# Mutations at the interface of a minibinder and 14-3-3

Target, 14-3-3 protein beta/alpha-B: MDKSELVQKAKLSEQAERYDDMAASMKAVTELGAELSNEERNLLSVAYKNVVGARRSSWRVISSIEQKTEGNDKRQQMAREYREKVETELQDICKDVLDLLDRFLVPNATPPESKVFYLKMKGDYYRYLSEVASGDSKQETVANSQQAYQEAFEISKSEMQPTHPIRLGLALNFSVFYYEILNSPDKACSLAKSAFDEAIAELDTLNEESYKDSTLIMQLLRDNLTLWTSETQGEEADNVEGDN

Starting binder, 72 residues: REIVFLSDLSDEEAYERFVELLVDAYRRRPRFRKSALSAVYGVDVEDYHRRRFGGRVSFEEFQRRIQERLRQ

Predicted complex (target, then binder):
């Protein structure tokens, strides 16, 4: 099946909400070895986000049930085994995406925008692995996530305007990484605030369509910053027992 | 141009504003119904919704509301 047929199949799969088929088609397109167009990049991203997103959502539900059944050995064991099954699927999906990123997408990326997009994606999928990892495995996936995000971040600052939606989306997800994975609210807030403030300073340079996309992501950055400040202040109050 | 920030609104108003912003963004990019921002800019709408609104509205209900408005 040639590239145009694979892309058309991916589009049909999307319309039918068959995201596993969509991902398989776009994986096959990627494995042809040519740099993806923006449309093909977006199709690949949509496919795998839906595929991994379903497992992330299921994993959270089953993990919560597993924790709530402590003291009921049979019911907890069933939840643990099912969580492990979903976790394995999630890990396999992430490894599949990371393999495509390492073998084709990152090395073939020519524009800085594409390289930032794929390195951010690498950070994202290592972050998803980190959400379910423990012990030494978690240390490794966290380090790989941070390294990918950091490289994307450095390129985005040198090659892209602060209002660019991909640069803003990277800042959003990298700040979430600091908050949720590294448990570093000060760094998360600092990163989100800096990205927001730098974008505000250059909003006048945008056309109407770019303005709407950029300001949407900026609103998410500021909303996260406000939420995290409230949670950190509440957490600090709860942790203070009359001591300094 | 003025921006009405979600953080300046009540939780109910922020939710409705967020839905409006996403519907507008998806209409501008009808190709990518549920995942336009994720596809184009790598923004994880599901993760954001979970953090901000997940205790109030399920993600499935949120997606249904967006799709209903897109059909209008």
């Amino acid at each position: 099946m040639d590239k145009s047929e694979l892309v058309q199949k991916a589009k049909l799969s999307e319309q039918a909400e068959r995201y596993d088929d969509m991902a398989a088609s776009m994986k096959a397109v990627t494995e042809l070895g040519a740099e993806l167009s923006n449309e093909e990049r977006n199709l690949l991203s949509v496919a795998y986000k839906n595929v991994v997103g379903a497992r992330r959502s299921s994993w959270r539900v089953i993990s919560s049930i597993e924790q709530k059944t402590e003291g009921n050995d049979k019911r907890q064991q069933m939840a643990r085994e099912y969580r492990e099954k979903v976790e394995t699927e999630l890990q396999d999906i992430c490894k599949d995406v990371l393999d495509l990123l390492d073998r084709f997408l990152v090395p073939n990326a020519t524009p800085p925008e594409s390289k930032v997009f794929y390195l951010k994606m690498k950070g994202d999928y290592y972050r998803y692995l980190s959400e379910v990892a423990s012990g030494d495995s978690k240390q490794e996936t966290v380090a790989n996530s941070q390294q990918a995000y950091q490289e994307a971040f450095e390129i985005s600052k040198s090659e892209m305007q602060p209002t660019h939606p991909i640069r803003l989306g990277l800042a959003l997800n990298f700040s979430v990484f600091y908050y949720e994975i590294l448990n570093s609210p000060d760094k998360a807030c600092s990163l989100a605030k800096s990205a927001f403030d730098e974008a505000i300073a250059e909003l006048d340079t945008l056309n109407e369509e770019s303005y709407k996309d950029s300001t949407l992501i900026m609103q998410l950055l500021r909303d996260n910053l406000t939420l995290w400040t409230s949670e950190t202040q509440g957490e600090e109050a709860d942790n203070v027992e009359g001591d300094n | 141009r003025e921006i009405v920030f979600l953080s300046d609104l009540s939780d109910e108003e922020a939710y409705e504003r967020f839905v409006e912003l996403l519907v507008d963004a998806y209409r501008r990019r009808p190709r990518f119904r549920k995942s336009a921002l994720s596809a184009v800019y790598g923004v994880d709408v599901e993760d954001y919704h979970r953090r901000r609104f997940g205790g109030r509205v399920s993600f499935e209900e949120f997606q249904r509301r967006i799709q209903e408005r897109l059909r209008q």

The site was mostly helical, with basic target residues (Lys49, Arg56, Arg60), acidic ones (Glu180, Asp213, Asp223) and hydrophobic ones (Leu216, Ile217, Leu220). All structures and binding effects described here were computed, and none was measured. Each design changed one binder residue in the parent sequence, the best found up to that point, and was compared with that parent.

## Around the target's Arg222 and Asp223

Glutamine in place of Arg52, in the binder's second helix, made predicted binding much weaker. Arginine had formed a salt bridge with the target's Asp223, which a neutral amide cannot do. No reliable pose emerged, so the importance of that charge pair was an inference.

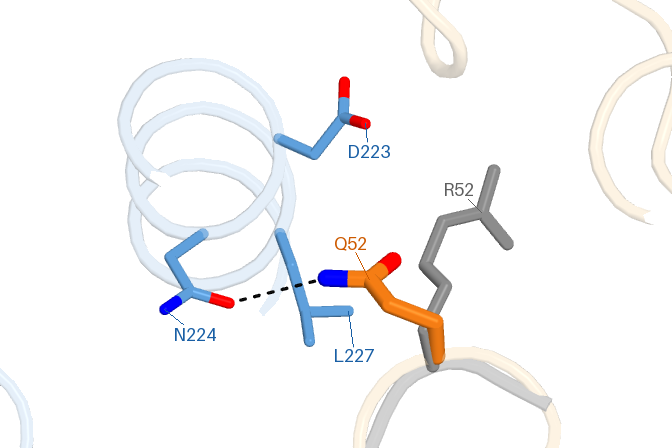
Glutamine in place of Arg52 near Asp223, Asn224 and Leu227, with the old side chain gray, the new one orange and target residues blue. Dashes in these pictures mark polar contacts in a single prediction; a bond that most other predictions lack is treated as absent in the text.

With threonine in place of Phe5, in the binder's N-terminal loop, predicted affinity was lower. The ring had rested against the target's Phe196, Gln219 and Arg222, whereas threonine reached only Arg222. A small polar side chain probably covered too little of this surface.

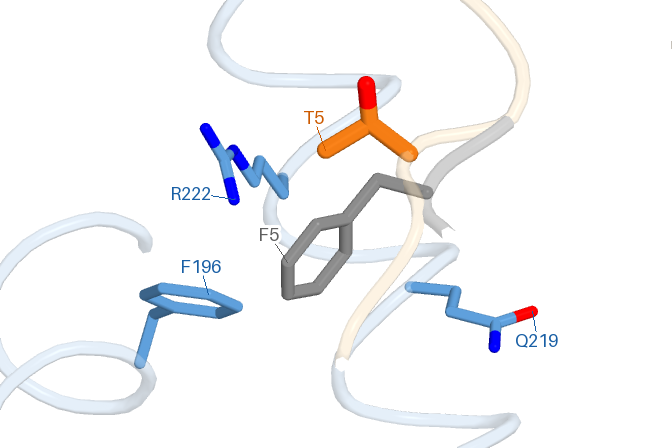
Threonine in place of Phe5, with the target's Phe196, Gln219 and Arg222.

## The loop between the binder's helices

Glutamate in place of Tyr41 was predicted to boost binding. Tyrosine had packed against the target's Pro165, Asp213 and Ile217 and hydrogen-bonded to Asp213. Glutamate instead formed a salt bridge with the target's Arg41 and lay against Phe117, suggesting that charge pairing was worth more here than the ring's packing. This design became the parent sequence.

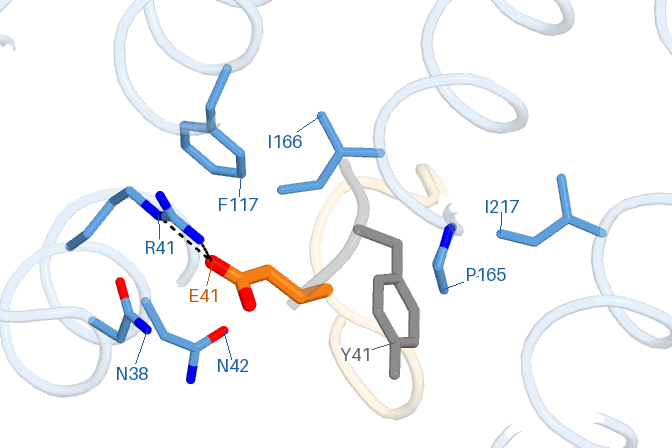
Glutamate in place of Tyr41, with the target's Arg41, Phe117, Pro165 and Ile217.

## The binder's second helix

Tryptophan in place of Tyr48 gave a poorer predicted binder. Like tyrosine, it touched the target's Leu220 and hydrogen-bonded to Asp223, but it no longer packed against Asp223. The larger ring may have fitted less well, although the contacts changed little.

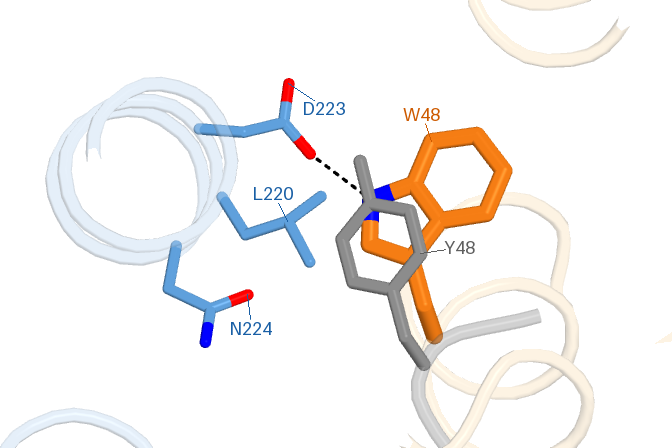
Tryptophan in place of Tyr48, with the target's Leu220, Asp223 and Asn224.

Tryptophan in place of Arg50 was predicted to diminish binding. Arginine had sat near the like charges of the target's Arg56 and Arg60, but also formed a salt bridge with Glu180. Tryptophan kept only the packing on Arg60, so relieving repulsion apparently did not repay the lost attraction.

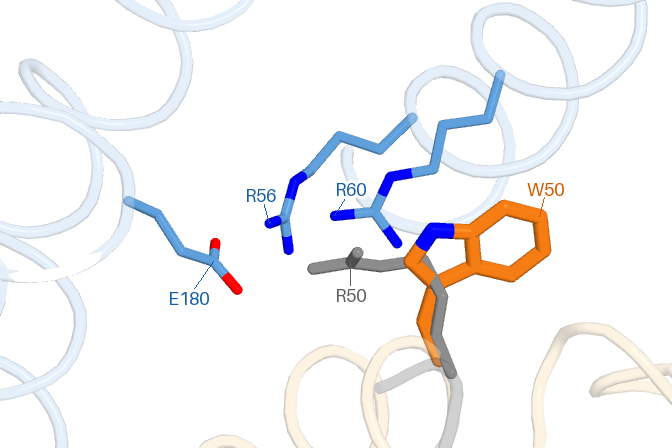
Tryptophan in place of Arg50, with the target's Arg56, Arg60 and Glu180.

## The target's stretch from Leu206 to Asp213

Predicted affinity was much lower with isoleucine in place of Arg29, just beyond the binder's first helix. The salt bridge to the target's Asp213 disappeared, and isoleucine found no lasting contact. A short hydrocarbon side chain has little to offer a carboxylate.

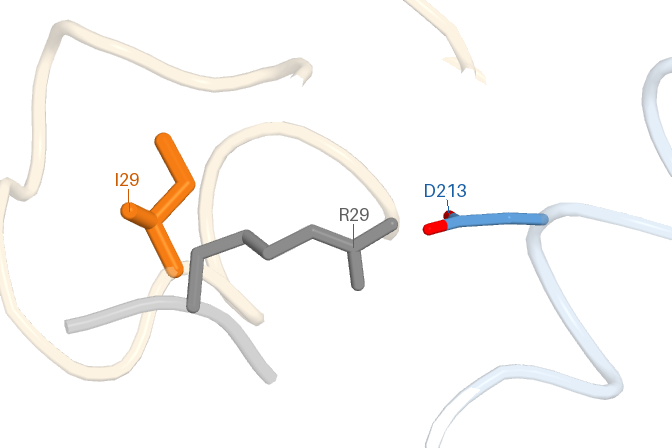
Isoleucine in place of Arg29, with the target's Asp213.

Phenylalanine in place of Arg1, at the binder's N-terminus, gave a much poorer predicted binder. Arginine had hydrogen-bonded to the backbone of the target's Leu206 and packed on Tyr211; the ring packed on both without that bond. Farther along, the binder's Ser7 lost its hydrogen bond to the target's Arg222, so the bulky ring may have unsettled the loop.

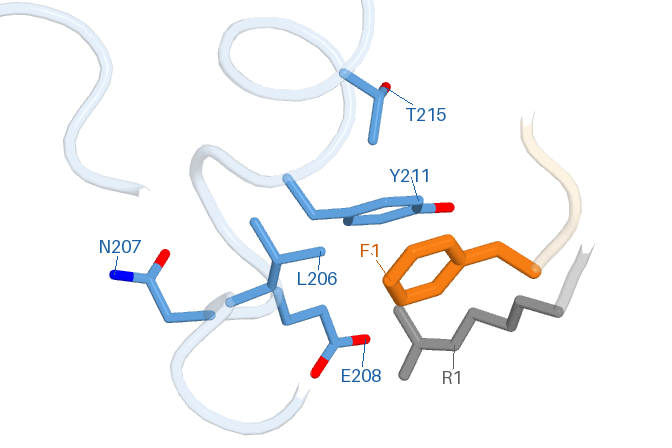
Phenylalanine in place of Arg1, with the target's Leu206, Glu208 and Tyr211.

Tyrosine in place of Arg29 made predicted binding weaker. It packed against the target's Asp213 and replaced the salt bridge with a hydrogen bond. The loss was smaller than with isoleucine, consistent with a neutral donor partly substituting for a positive charge.

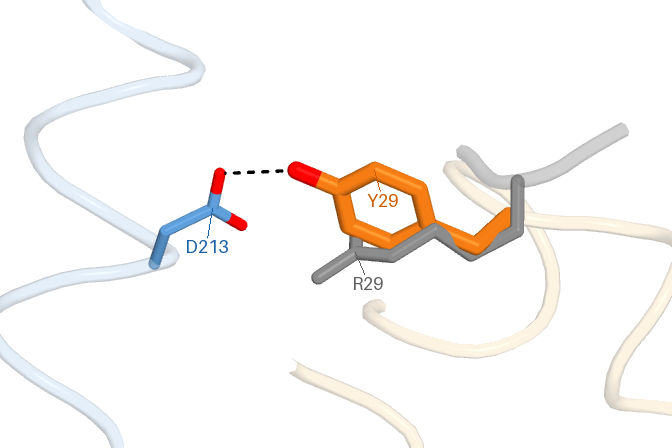
Tyrosine in place of Arg29, with the target's Asp213.

## The target's N-terminal helices

Predicted affinity was higher with tyrosine in place of Phe32, in the binder's central loop. Phenylalanine had only grazed the target's Glu14, Gln15 and Glu39, while tyrosine settled against Lys11, Gln15 and Leu43. Its hydroxyl may have suited this partly polar surface, though it showed no hydrogen bond. Elsewhere, the binder's Arg1 gained a salt bridge to the target's Glu208. The new parent sequence carried both Tyr32 and Glu41.

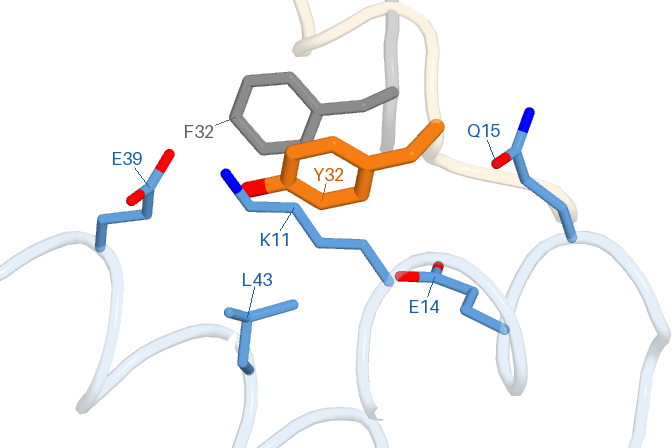
Tyrosine in place of Phe32, with the target's Lys11, Gln15 and Leu43.

## The basic patch and the groove

Glutamine in place of Glu46, in the binder's second helix, was predicted to diminish binding sharply. Glutamate had only brushed the target's Ser57 and Arg60; glutamine packed on the target's Gly53 and hydrogen-bonded to its backbone. However, the pose shifted, and the binder's Tyr32 left the target's Lys11 and Gln15. The negative charge may have helped position the helix beside this basic patch.

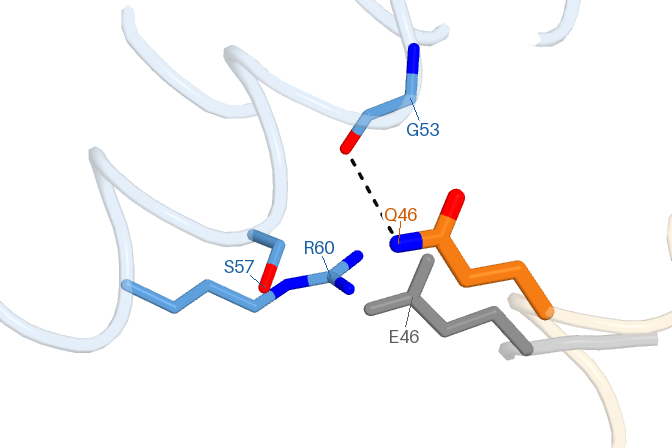
Glutamine in place of Glu46, with the target's Gly53, Ser57 and Arg60.

Glutamine in place of Ala25, in the binder's first helix, yielded a poorer predicted binder. Alanine had no persistent target contact, whereas glutamine hydrogen-bonded to the target's Asp213 and touched Leu216. Meanwhile, the binder's Arg1 lost its salt bridge and Tyr32 lost part of its packing. The local gain possibly came at the expense of the wider fit.

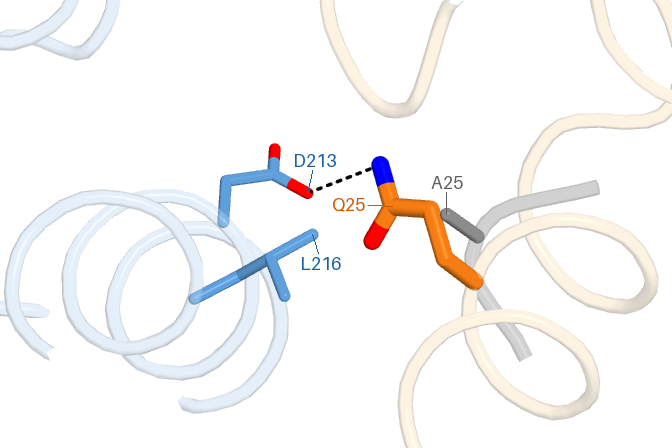
Glutamine in place of Ala25, with the target's Asp213 and Leu216.

With phenylalanine in place of Glu41, predicted binding was weaker. The ring returned to the target's Pro165, Asp213 and Ile217, where tyrosine had been, giving up the Arg41 salt bridge and the Phe117 contact. Both aromatic residues thus trailed glutamate, supporting a preference for negative charge here.

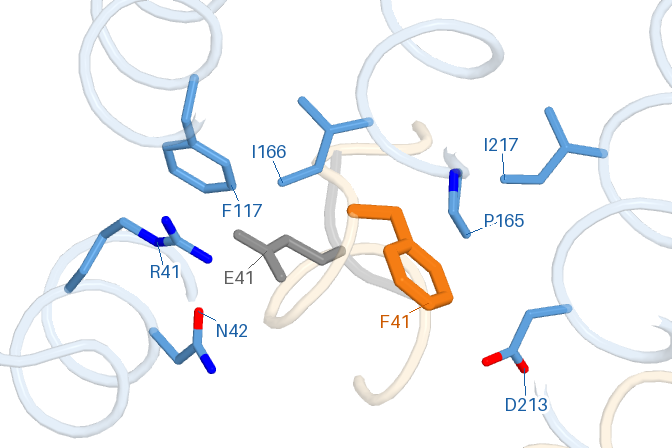
Phenylalanine in place of Glu41, with the target's Arg41, Phe117, Pro165 and Ile217.

## The target's C-terminal helix and the binder around it

Tyrosine in place of Ser7, in the binder's N-terminal loop, left predicted affinity far lower. Serine had hydrogen-bonded to the target's Arg222 and nestled against Thr226. The mutant could not be placed with confidence, so crowding by the large ring was only a plausible explanation.

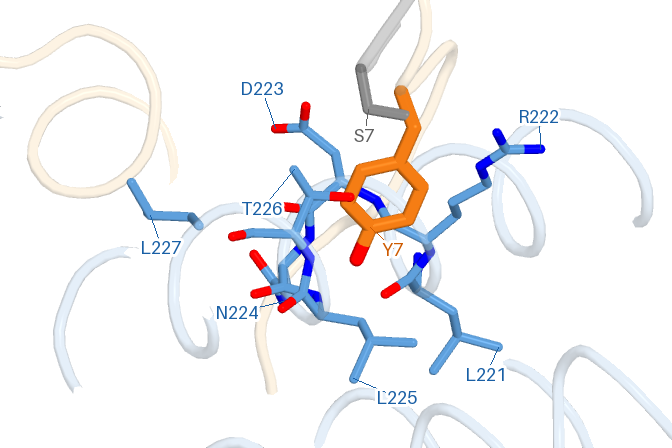
Tyrosine in place of Ser7, overlaid on the parent's pose, with the target's Arg222, Asp223 and Thr226.

Predicted binding was much weaker with histidine in place of Leu22, in the binder's first helix. Neither residue made steady contact with the target, so direct contacts did not explain this. The binder's Tyr32 and Lys34 did lose interactions, perhaps because a polar ring disturbed the binder's own packing.

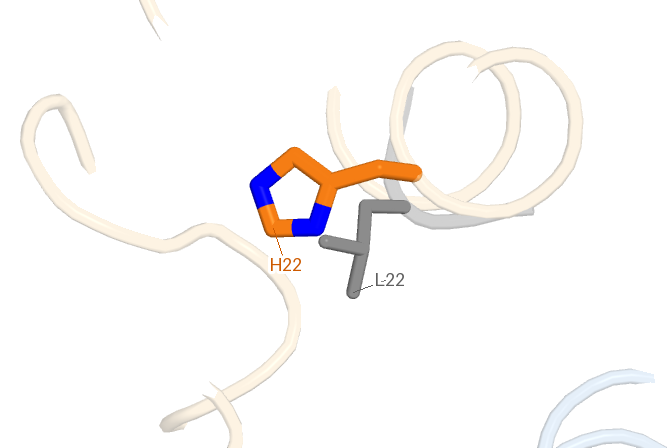
Histidine in place of Leu22, with no target residue near enough to be drawn.

Aspartate in place of Ser7 was predicted to diminish binding, though less than tyrosine had. It formed a salt bridge with the target's Arg222, hydrogen-bonded to Thr226 and packed on both. These favorable-looking contacts did not account for the decline. The cost may have come from adding charge beside the binder's Asp8, which had paired with Arg222 from the start.

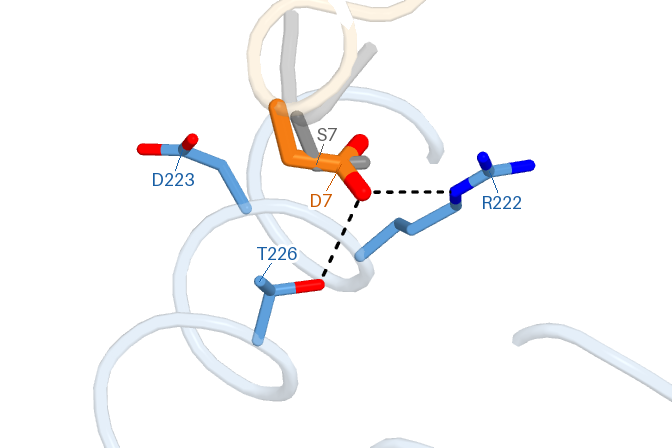
Aspartate in place of Ser7, with the target's Arg222, Asp223 and Thr226.

Glutamine in place of Arg52, now on the parent with Tyr32 and Glu41, again gave a much poorer predicted binder. The mutation removed the charge that paired with the target's Asp223, and once more the pose was uncertain. The same result in two backgrounds strengthened the case for this salt bridge.

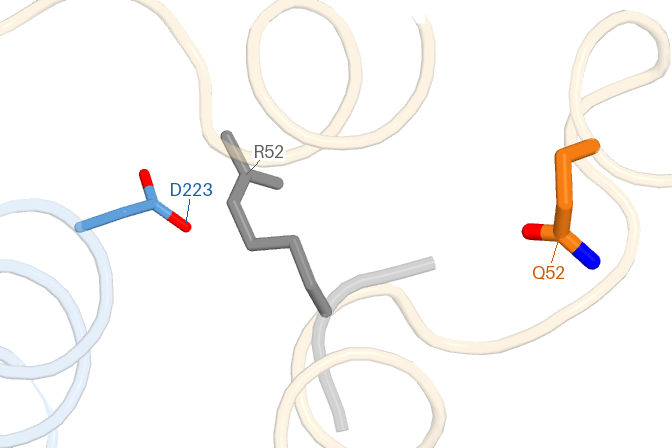
Glutamine in place of Arg52, overlaid on the parent's pose, with the target's Asp223.

Alanine in place of Arg1 left predicted affinity essentially unchanged, and the parent sequence was retained. Arginine's salt bridge to the target's Glu208 and its packing on Tyr211 vanished, and the binder's Glu41 lost its bridge to the target's Arg41. Arg1 therefore seemed dispensable, and phenylalanine's earlier penalty more likely reflected the ring itself. The result also cautioned against crediting Glu41's benefit to its salt bridge alone.

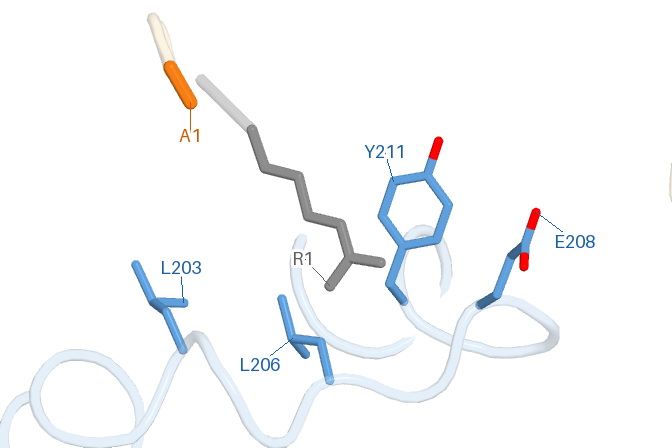
Alanine in place of Arg1, with the target's Leu206, Glu208 and Tyr211.

## The whole interface

The best design combined tyrosine in place of Phe32 with glutamate in place of Tyr41. Its predicted binding was much stronger than the starting binder's, and its interface was modelled with confidence.

Final binder: REIVFLSDLSDEEAYERFVELLVDAYRRRPRYRKSALSAVEGVDVEDYHRRRFGGRVSFEEFQRRIQERLRQ

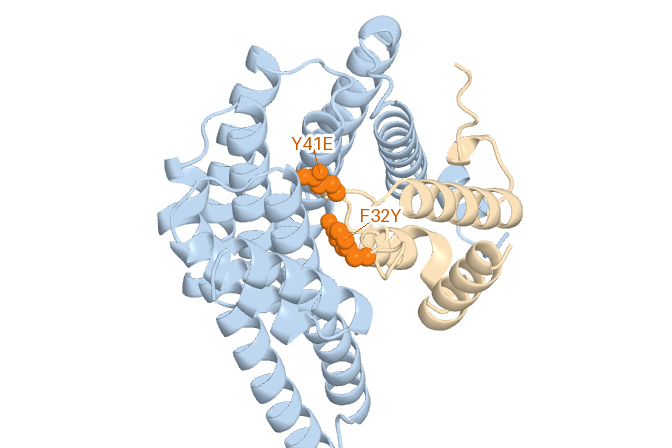
The final complex, with the target pale blue, the binder pale orange and the mutated side chains, Tyr32 and Glu41, as orange spheres.

The predictions favored complementary charges: arginine at binder positions 52 and 29, facing the target's Asp223 and Asp213, and glutamate at 41 and 46, near the target's Arg41 and Arg60. Arginine also outperformed tryptophan at 50. Among rings, they favored the binder's Phe5 against the target's Phe196, Tyr32 against Lys11, Gln15 and Leu43, and Tyr48 against Leu220 and Asp223. Small, neutral residues suited binder positions 7 (serine) and 25 (alanine), and leucine suited 22 despite having no steady target contact.

They disfavored neutralizing those charged positions, enlarging the ring at 48, and putting aromatic residues at 1, 7 or 41. Position 1 tolerated alanine. Extra contacts, as Gln25 and Asp7 in the binder showed, were not enough to raise predicted affinity.